# Refining a minibinder against a Jiella BLUF domain

An arginine, with its long, positively charged side chain, stands out on a loop beside the largely nonpolar site considered here. The target is a BLUF domain-containing protein from Jiella, and its partner is a helical minibinder of 91 residues. All structures and outcomes below are computed, not measured.

Target sequence: MRHISYTSMANELTQDEFSGILAHARQANEERQICGAIAFDGRMITQILQGPATEVDELYLRIQSDRRHTGVVLQSRADIDASQFEGFGLTRMTPSDLFMIAMTIEERYGAGDSSAVPLFGRVS

Starting binder: QRRISRYFKEYILRRLRKLAKGLSSEDKERILEILRRAKRSGDIDEAVDELADFAESTENKPAAGFLILILVLLEGRYEGAFDDVIDILEQ

Computed backbone of the complex, before any changes:
């Protein structure tokens, strides 16, 4: 199972446009067995994606080419044993807070102890 | 004031040092001017706006990554972040 996280800038993305993206992403990710979380503060996006490696890697390529945001920077990438999210959706955390969670996941895999990472956040 | 783990700050600073190697002198000077001005004035909101605009407009991947990590540091209110980033850019 693949874990990735990224941060990007979406200064011109309205809340209505973001809500539409989120609704589409929830359905598409469920169909591909991708779970995780997305945070958006009106300017910056942080997203965690966890799922089958092929599906996650293909989704990340599409994210990099999406013109509705820029400056896509991969923050973490690791192979994990099990999902740490119950689905995919919006978190109430800030993009910075979600970034710190993604780094905690990567660091625990770097230490060889992936089983100690708690399930992070319920998403809507 | 929120204090965030020293571990996370050091991790971000390590990534910033690596990305700084991909910055042009022009980009470094532009970022330095924004940070130094914000430090003098105390106007962090203006600095965030300028850094975010730069991150959105640049086509240099290392520069975009650098700017985004600065924004993460500023949002997280890491103690000493301005001085640490300025030090990285001056090397």

In the starting model, binder helix 1 lies against the target helix bearing F99, M100, M103 and E107. Helix 3 meets the target's arginine, R43, and loop residues N11 and T70, while helix 4 covers target T7, M9, M44 and S96. Each variant is made from the running best and compared with it. Mutations always refer to the binder.

1. F8->L, Y11->Q and R15->A alter helix 1, where F8 rests on target M100 and M103, Y11 on M103, and R15 hydrogen-bonds to target Q75. The variant scores about level with the start and is not kept. Its placement on the target is uncertain, so the tie says little about these side chains.

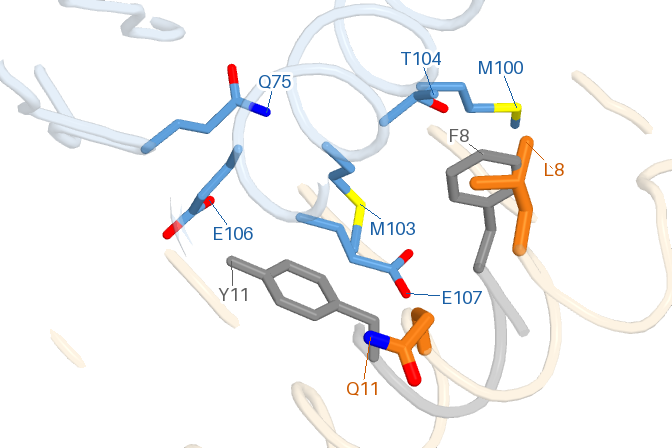
F8->L and Y11->Q near target M100, M103 and E107, with old side chains gray, new ones orange and target residues blue. The close-ups each come from a single predicted structure, whose polar contacts are dashed; the text goes by what most predictions agree on, which may be fewer bonds.

2. A64->G removes a helix 4 methyl group that grazes target G71 and V73. The mutation is predicted to be harmless, and the start remains the running best. Glycine still brushes V73, and the methyl probably contributed little.

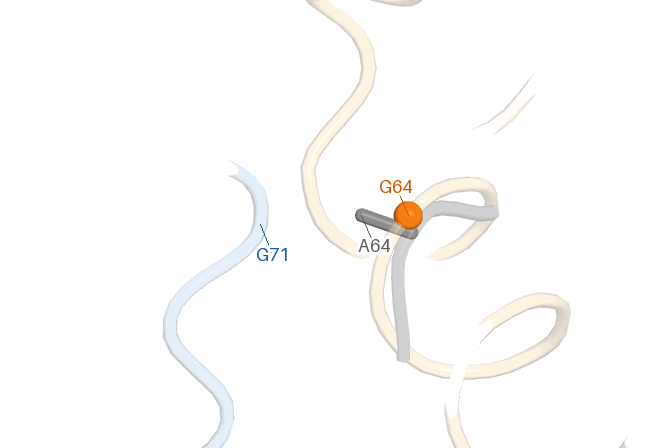
A64->G beside target G71.

3. R2->K swaps one positive residue for another in a loop with no lasting target contact. Predicted binding is essentially unchanged, and the swap is dropped. Lysine finds no steady partner either.

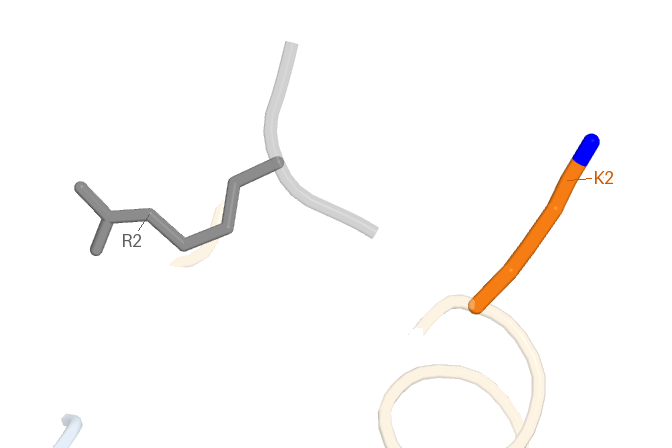
R2->K, with the old binder overlaid on the new pose and no target residue near enough to draw.

4. R15->K, A55->K and L71->S come together. R15 hydrogen-bonds to target Q75, A55 skims target M9, T70 and G71, and L71 leans on M9. This variant scores below the start. No reliable binding arrangement emerges, and the loss cannot be assigned to any one mutation.

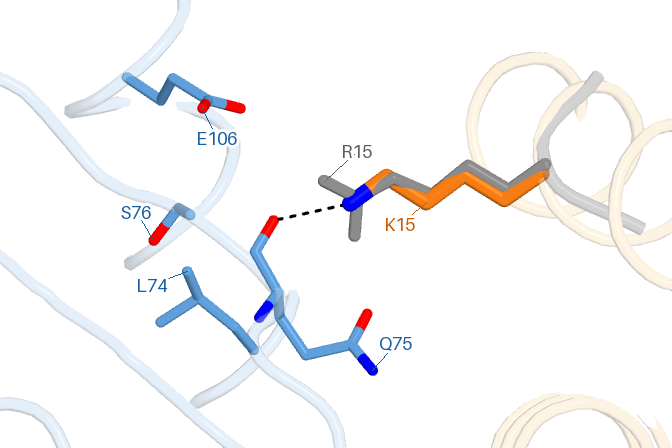
R15->K near target L74, Q75 and S76.

5. V72->L enlarges a helix 4 side chain nestled among target M44, S96 and F99. The variant is predicted to bind far more tightly and becomes the running best. Leucine keeps those neighbors, reaches target T7 and P95, and hydrogen-bonds through its backbone to S96. Binder A55 and E56 also settle onto target M9, and V48 onto R43. The extra carbon probably fills a mostly nonpolar hollow that valine left partly empty.

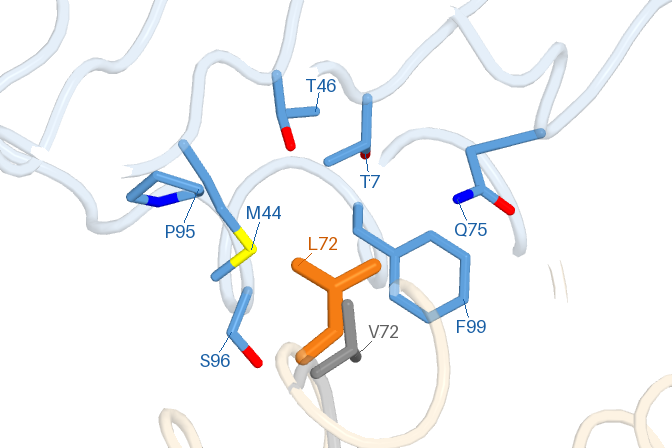
V72->L among target T7, M44, P95, S96 and F99.

6. L71->M changes the neighboring leucine, which now lies against target M9 and M44. Predicted binding is much weaker, so leucine stays. Methionine touches the same residues, but binder E75 loses its hold on target S96, and E56 its hydrogen bond to the target N11 backbone. An unbranched, flexible chain may seat the helix less well, even though it is also hydrophobic.

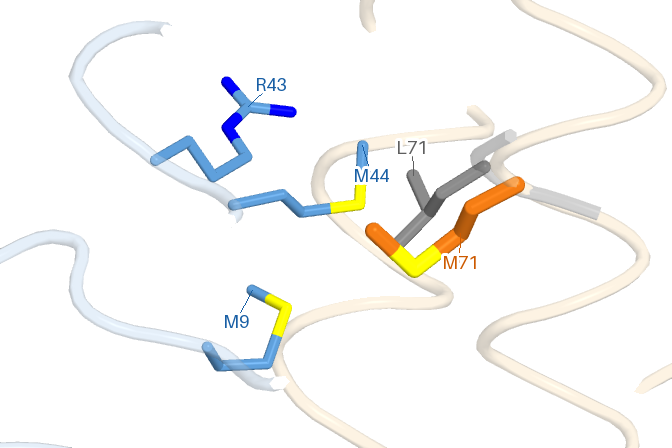
L71->M next to target M9, R43 and M44.

7. R2->A, L71->M and L72->R are combined. R2 now forms a salt bridge with target D97, L71 contacts target M9 and M44, and L72 fills the hollow beside target F99. The set is predicted to be severely damaging. The salt bridge disappears and the binder shifts, although R72 hydrogen-bonds to target T7, T46 and S96. Burying a charge is probably costly, but L71->M alone already gives a large loss, so the arginine's share is unknown.

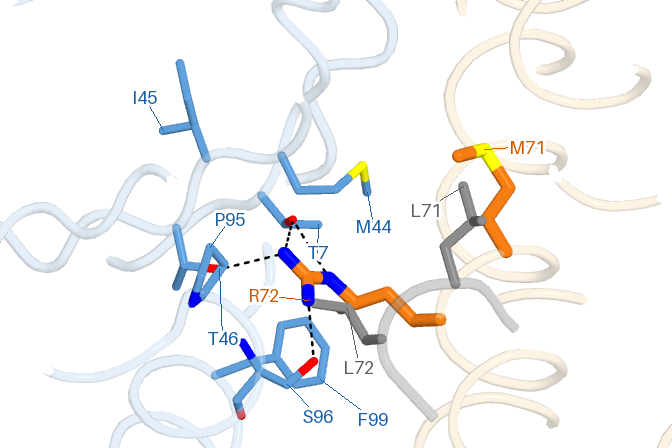
L72->R and L71->M near target T7, M44, T46, S96 and F99.

8. V48->K replaces a helix 3 valine that rests against target R43. The variant scores below the running best. Lysine only grazes R43, and binder L72 loses contact with target P95. Trading a nonpolar contact for a positive charge near arginine is a plausible cause in this setting.

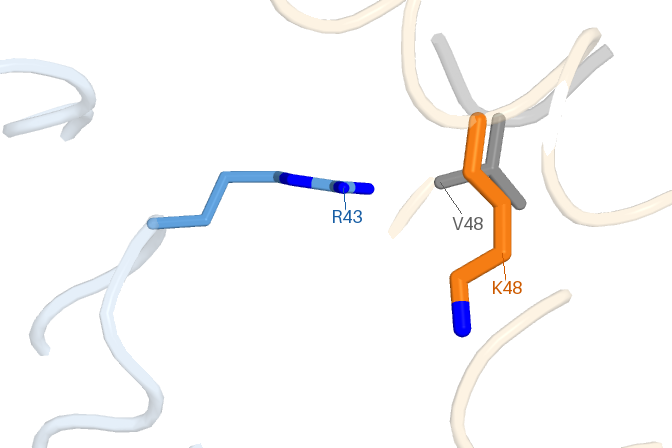
V48->K beside target R43.

9. A64->Y puts an aromatic ring where alanine just brushes target V73. Predicted binding is far stronger, and this becomes the running best. Tyrosine lies against target M9, T70, G71 and V73 and hydrogen-bonds to the backbone of M9 and G71, while binder E75 gains contact with target T94. The ring appears to cover surface that neither alanine nor glycine could reach, with its hydroxyl anchoring it to the main chain.

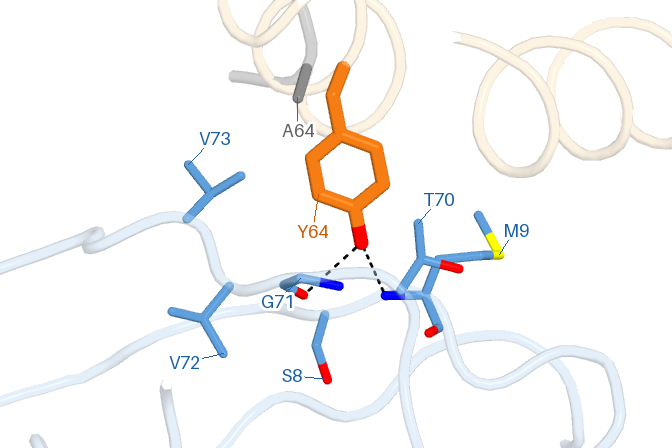
A64->Y among target M9, T70, G71 and V73.

10. I4->L, V48->K and I88->V arrive together. I4 lightly touches target M100, V48 rests on target R43, and I88 is off the interface. The combination is predicted to be advantageous, and all three are carried forward. L4 packs against M100, while K48 and V88 make no steady target contact. Binder D53 and E56 gain salt bridges to R43, and F8 reaches target E107. No single mutation can be credited, and V48->K, unfavorable alone earlier, may simply be a passenger.

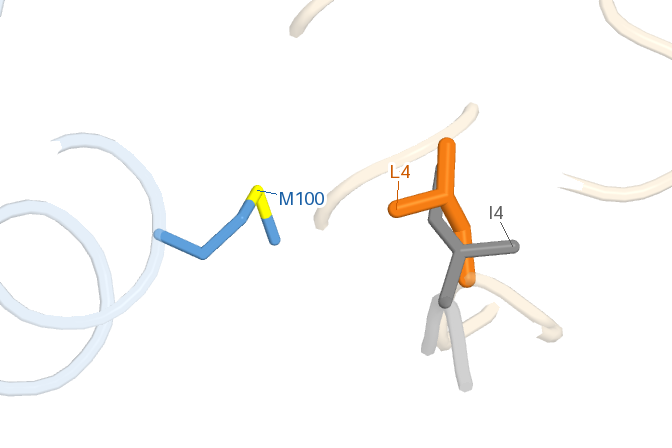
I4->L beside target M100.

11. E56->G removes a side chain that lies on target M9 and N11 and pairs with target R43. The mutation is predicted to be tolerated, and the running best stands. Glycine merely skims target T70, and binder D53 also loses its bridge to R43. These charge pairs may be worth little, as is common when water competes for them.

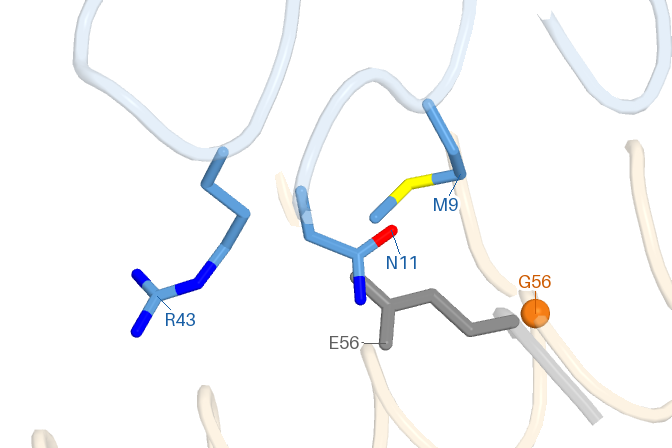
E56->G near target M9, N11 and R43.

12. D49->G removes an aspartate that bridged to target R43 at the start but now only grazes it. The variant scores level with the running best and is set aside. Glycine makes similarly faint contact, so there was probably little to lose.

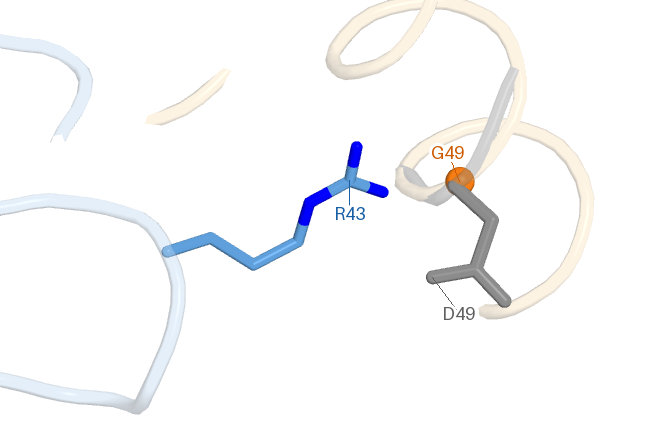
D49->G beside target R43.

13. F8->V shrinks a side chain spread across target M100, M103, T104 and E107. The change is predicted to be harmless but is not adopted. Valine retains only M103, while binder L69 gains contact with target F99. That may compensate, or the ring's broad contact may matter less than it appears to.

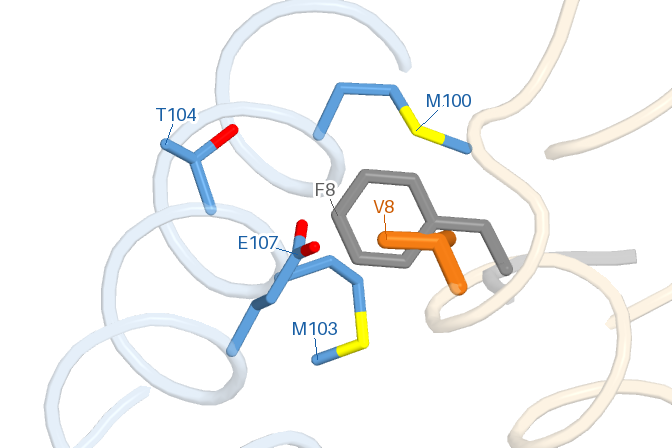
F8->V facing target M100, M103, T104 and E107.

14. G76->K adds a long side chain where the helix 4 backbone hydrogen-bonds to target S96. The variant is predicted to bind much more weakly. Lysine packs against S96 and pairs with target D97, but the backbone bond goes, as do binder R2's bridge to D97 and F8's contacts with target T104 and E107. Glycine probably permits a close approach that lysine obstructs, and the new salt bridge only replaces an old one.

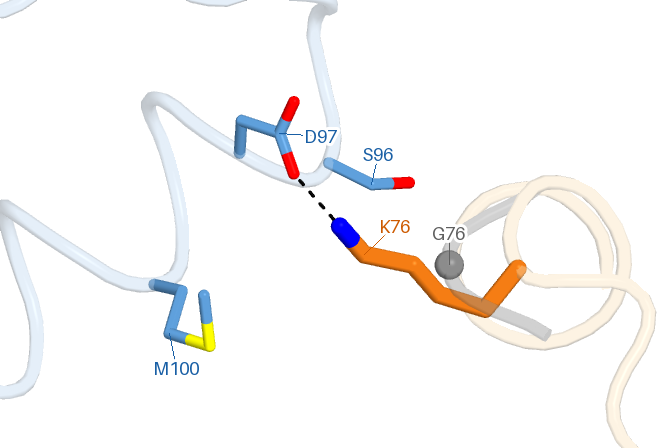
G76->K near target S96, D97 and M100.

15. R2->K, R15->Y and E56->N are tried together. R2 pairs with target D97, R15 hydrogen-bonds to target Q75 and the L74 backbone, and E56 contacts target M9, N11 and R43. The variant scores far below the running best. K2 keeps the salt bridge and N56 hydrogen-bonds to N11, but Y15 only brushes target V73, L74 and R122. Losing the arginine's hydrogen bonds is a likely contributor, though this variant cannot isolate it.

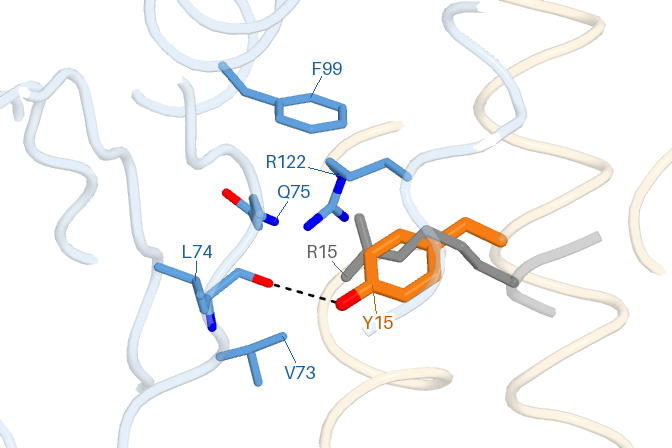
R15->Y near target V73, L74, Q75 and R122.

16. Y64->L replaces the ring that covers target M9, T70, G71 and V73 and bonds to the backbone there. The mutation is predicted to be harmful. Leucine keeps G71 and V73 but no longer reaches M9 or T70, and it has no hydroxyl for hydrogen bonding. Hydrophobic bulk alone appears not to match tyrosine's reach and polar tip.

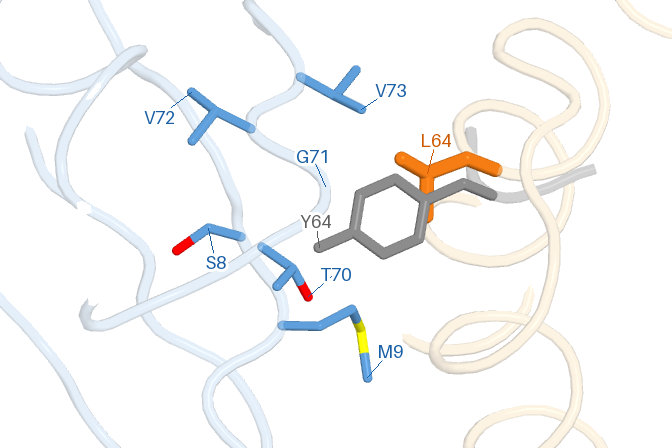
Y64->L among target M9, T70, G71 and V73.

17. D49->N, A52->R and G65->A change residues that respectively graze target R43, rest on R43 and skim target V73. Predicted binding is weaker. N49 leaves the interface, A65 packs against V73, and R52 lies on target M9 and R43, bringing like charges together. Binder L72 also loses target M44. Repulsion or crowding could be responsible, but the effects are not separated.

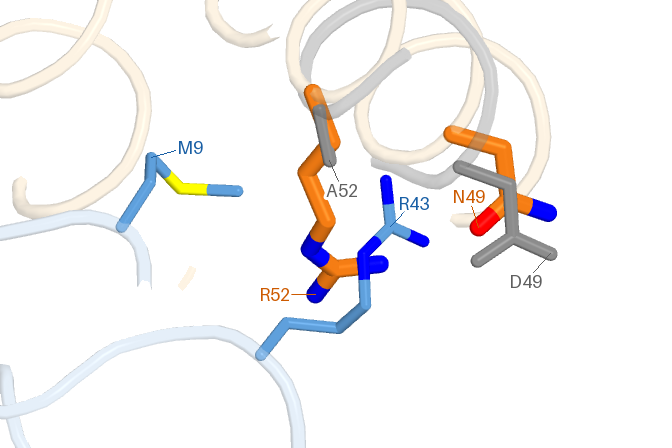
A52->R and D49->N near target M9 and R43.

18. R15->K, now alone, replaces the arginine bonded to target Q75 and the L74 backbone. It scores below the running best. Lysine keeps the charge but only brushes these residues, and the binder's salt bridges to target R43 also lapse. Arginine's longer, forked tip probably suits this polar spot better in the present pose. Alanine here caused no evident loss in variant 1, but that model was uncertain and had other changes.

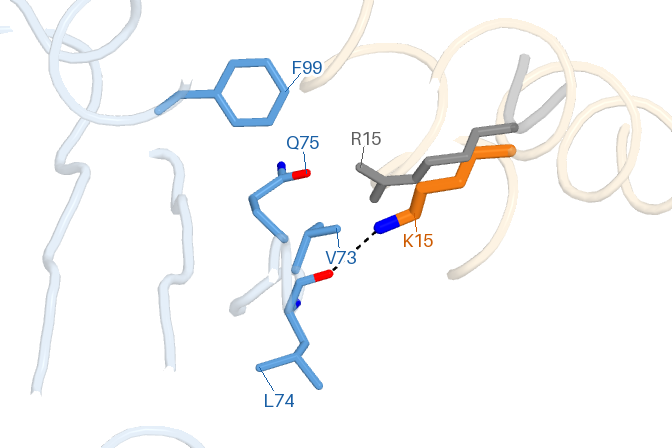
R15->K near target V73, L74 and Q75.

19. E56->Q neutralizes the glutamate that touches target M9 and N11 and pairs with target R43. The mutation is predicted to be tolerated, leaving the running best in place. Glutamine stays on M9 and hydrogen-bonds to R43 and the target A10 backbone. Like the glycine result, this suggests that a negative charge is optional here.

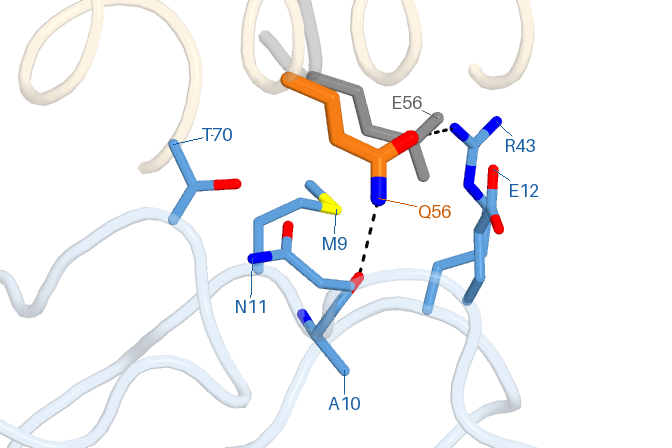
E56->Q near target M9, A10, N11 and R43.

The overall best is variant 10, carrying I4->L, V48->K, A64->Y, V72->L and I88->V. It scores far above the start, and its interface is modelled with confidence.

Final binder: QRRLSRYFKEYILRRLRKLAKGLSSEDKERILEILRRAKRSGDIDEAKDELADFAESTENKPAYGFLILILLLLEGRYEGAFDDVIDVLEQ

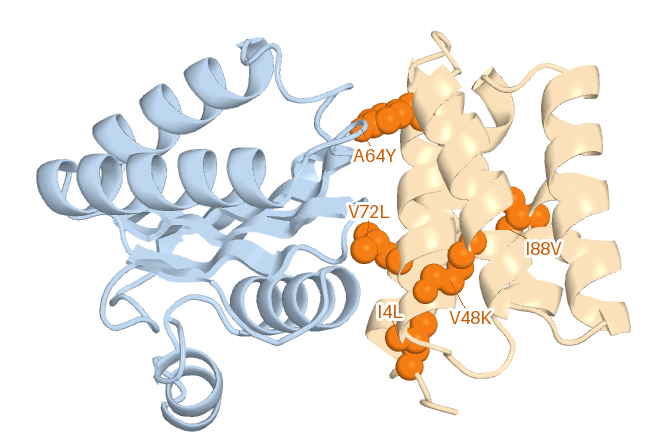
The final complex, with the target pale blue, the binder pale orange and side chains that differ from the start as orange spheres.

The predictions favor a binder whose helix 4 fits the target closely. Position 72 does best with leucine in the hollow formed by target T7, M44, P95, S96 and F99. Position 64 favors tyrosine, which covers the target surface around M9 and G71 and hydrogen-bonds to its backbone. Leucine at 71 and glycine at 76 complete this fit, and on helix 1, arginine at 15 is preferred for bonding to target L74 and Q75.

There is more latitude elsewhere, since binder position 8 accepts valine, and the acids at 49 and 56 can each be removed at little predicted cost. The predictions argue against methionine at 71, lysine at 76 or 15, and shrinking tyrosine 64. More tentatively, they discourage a buried charge at 72 and positive side chains pressed against target R43.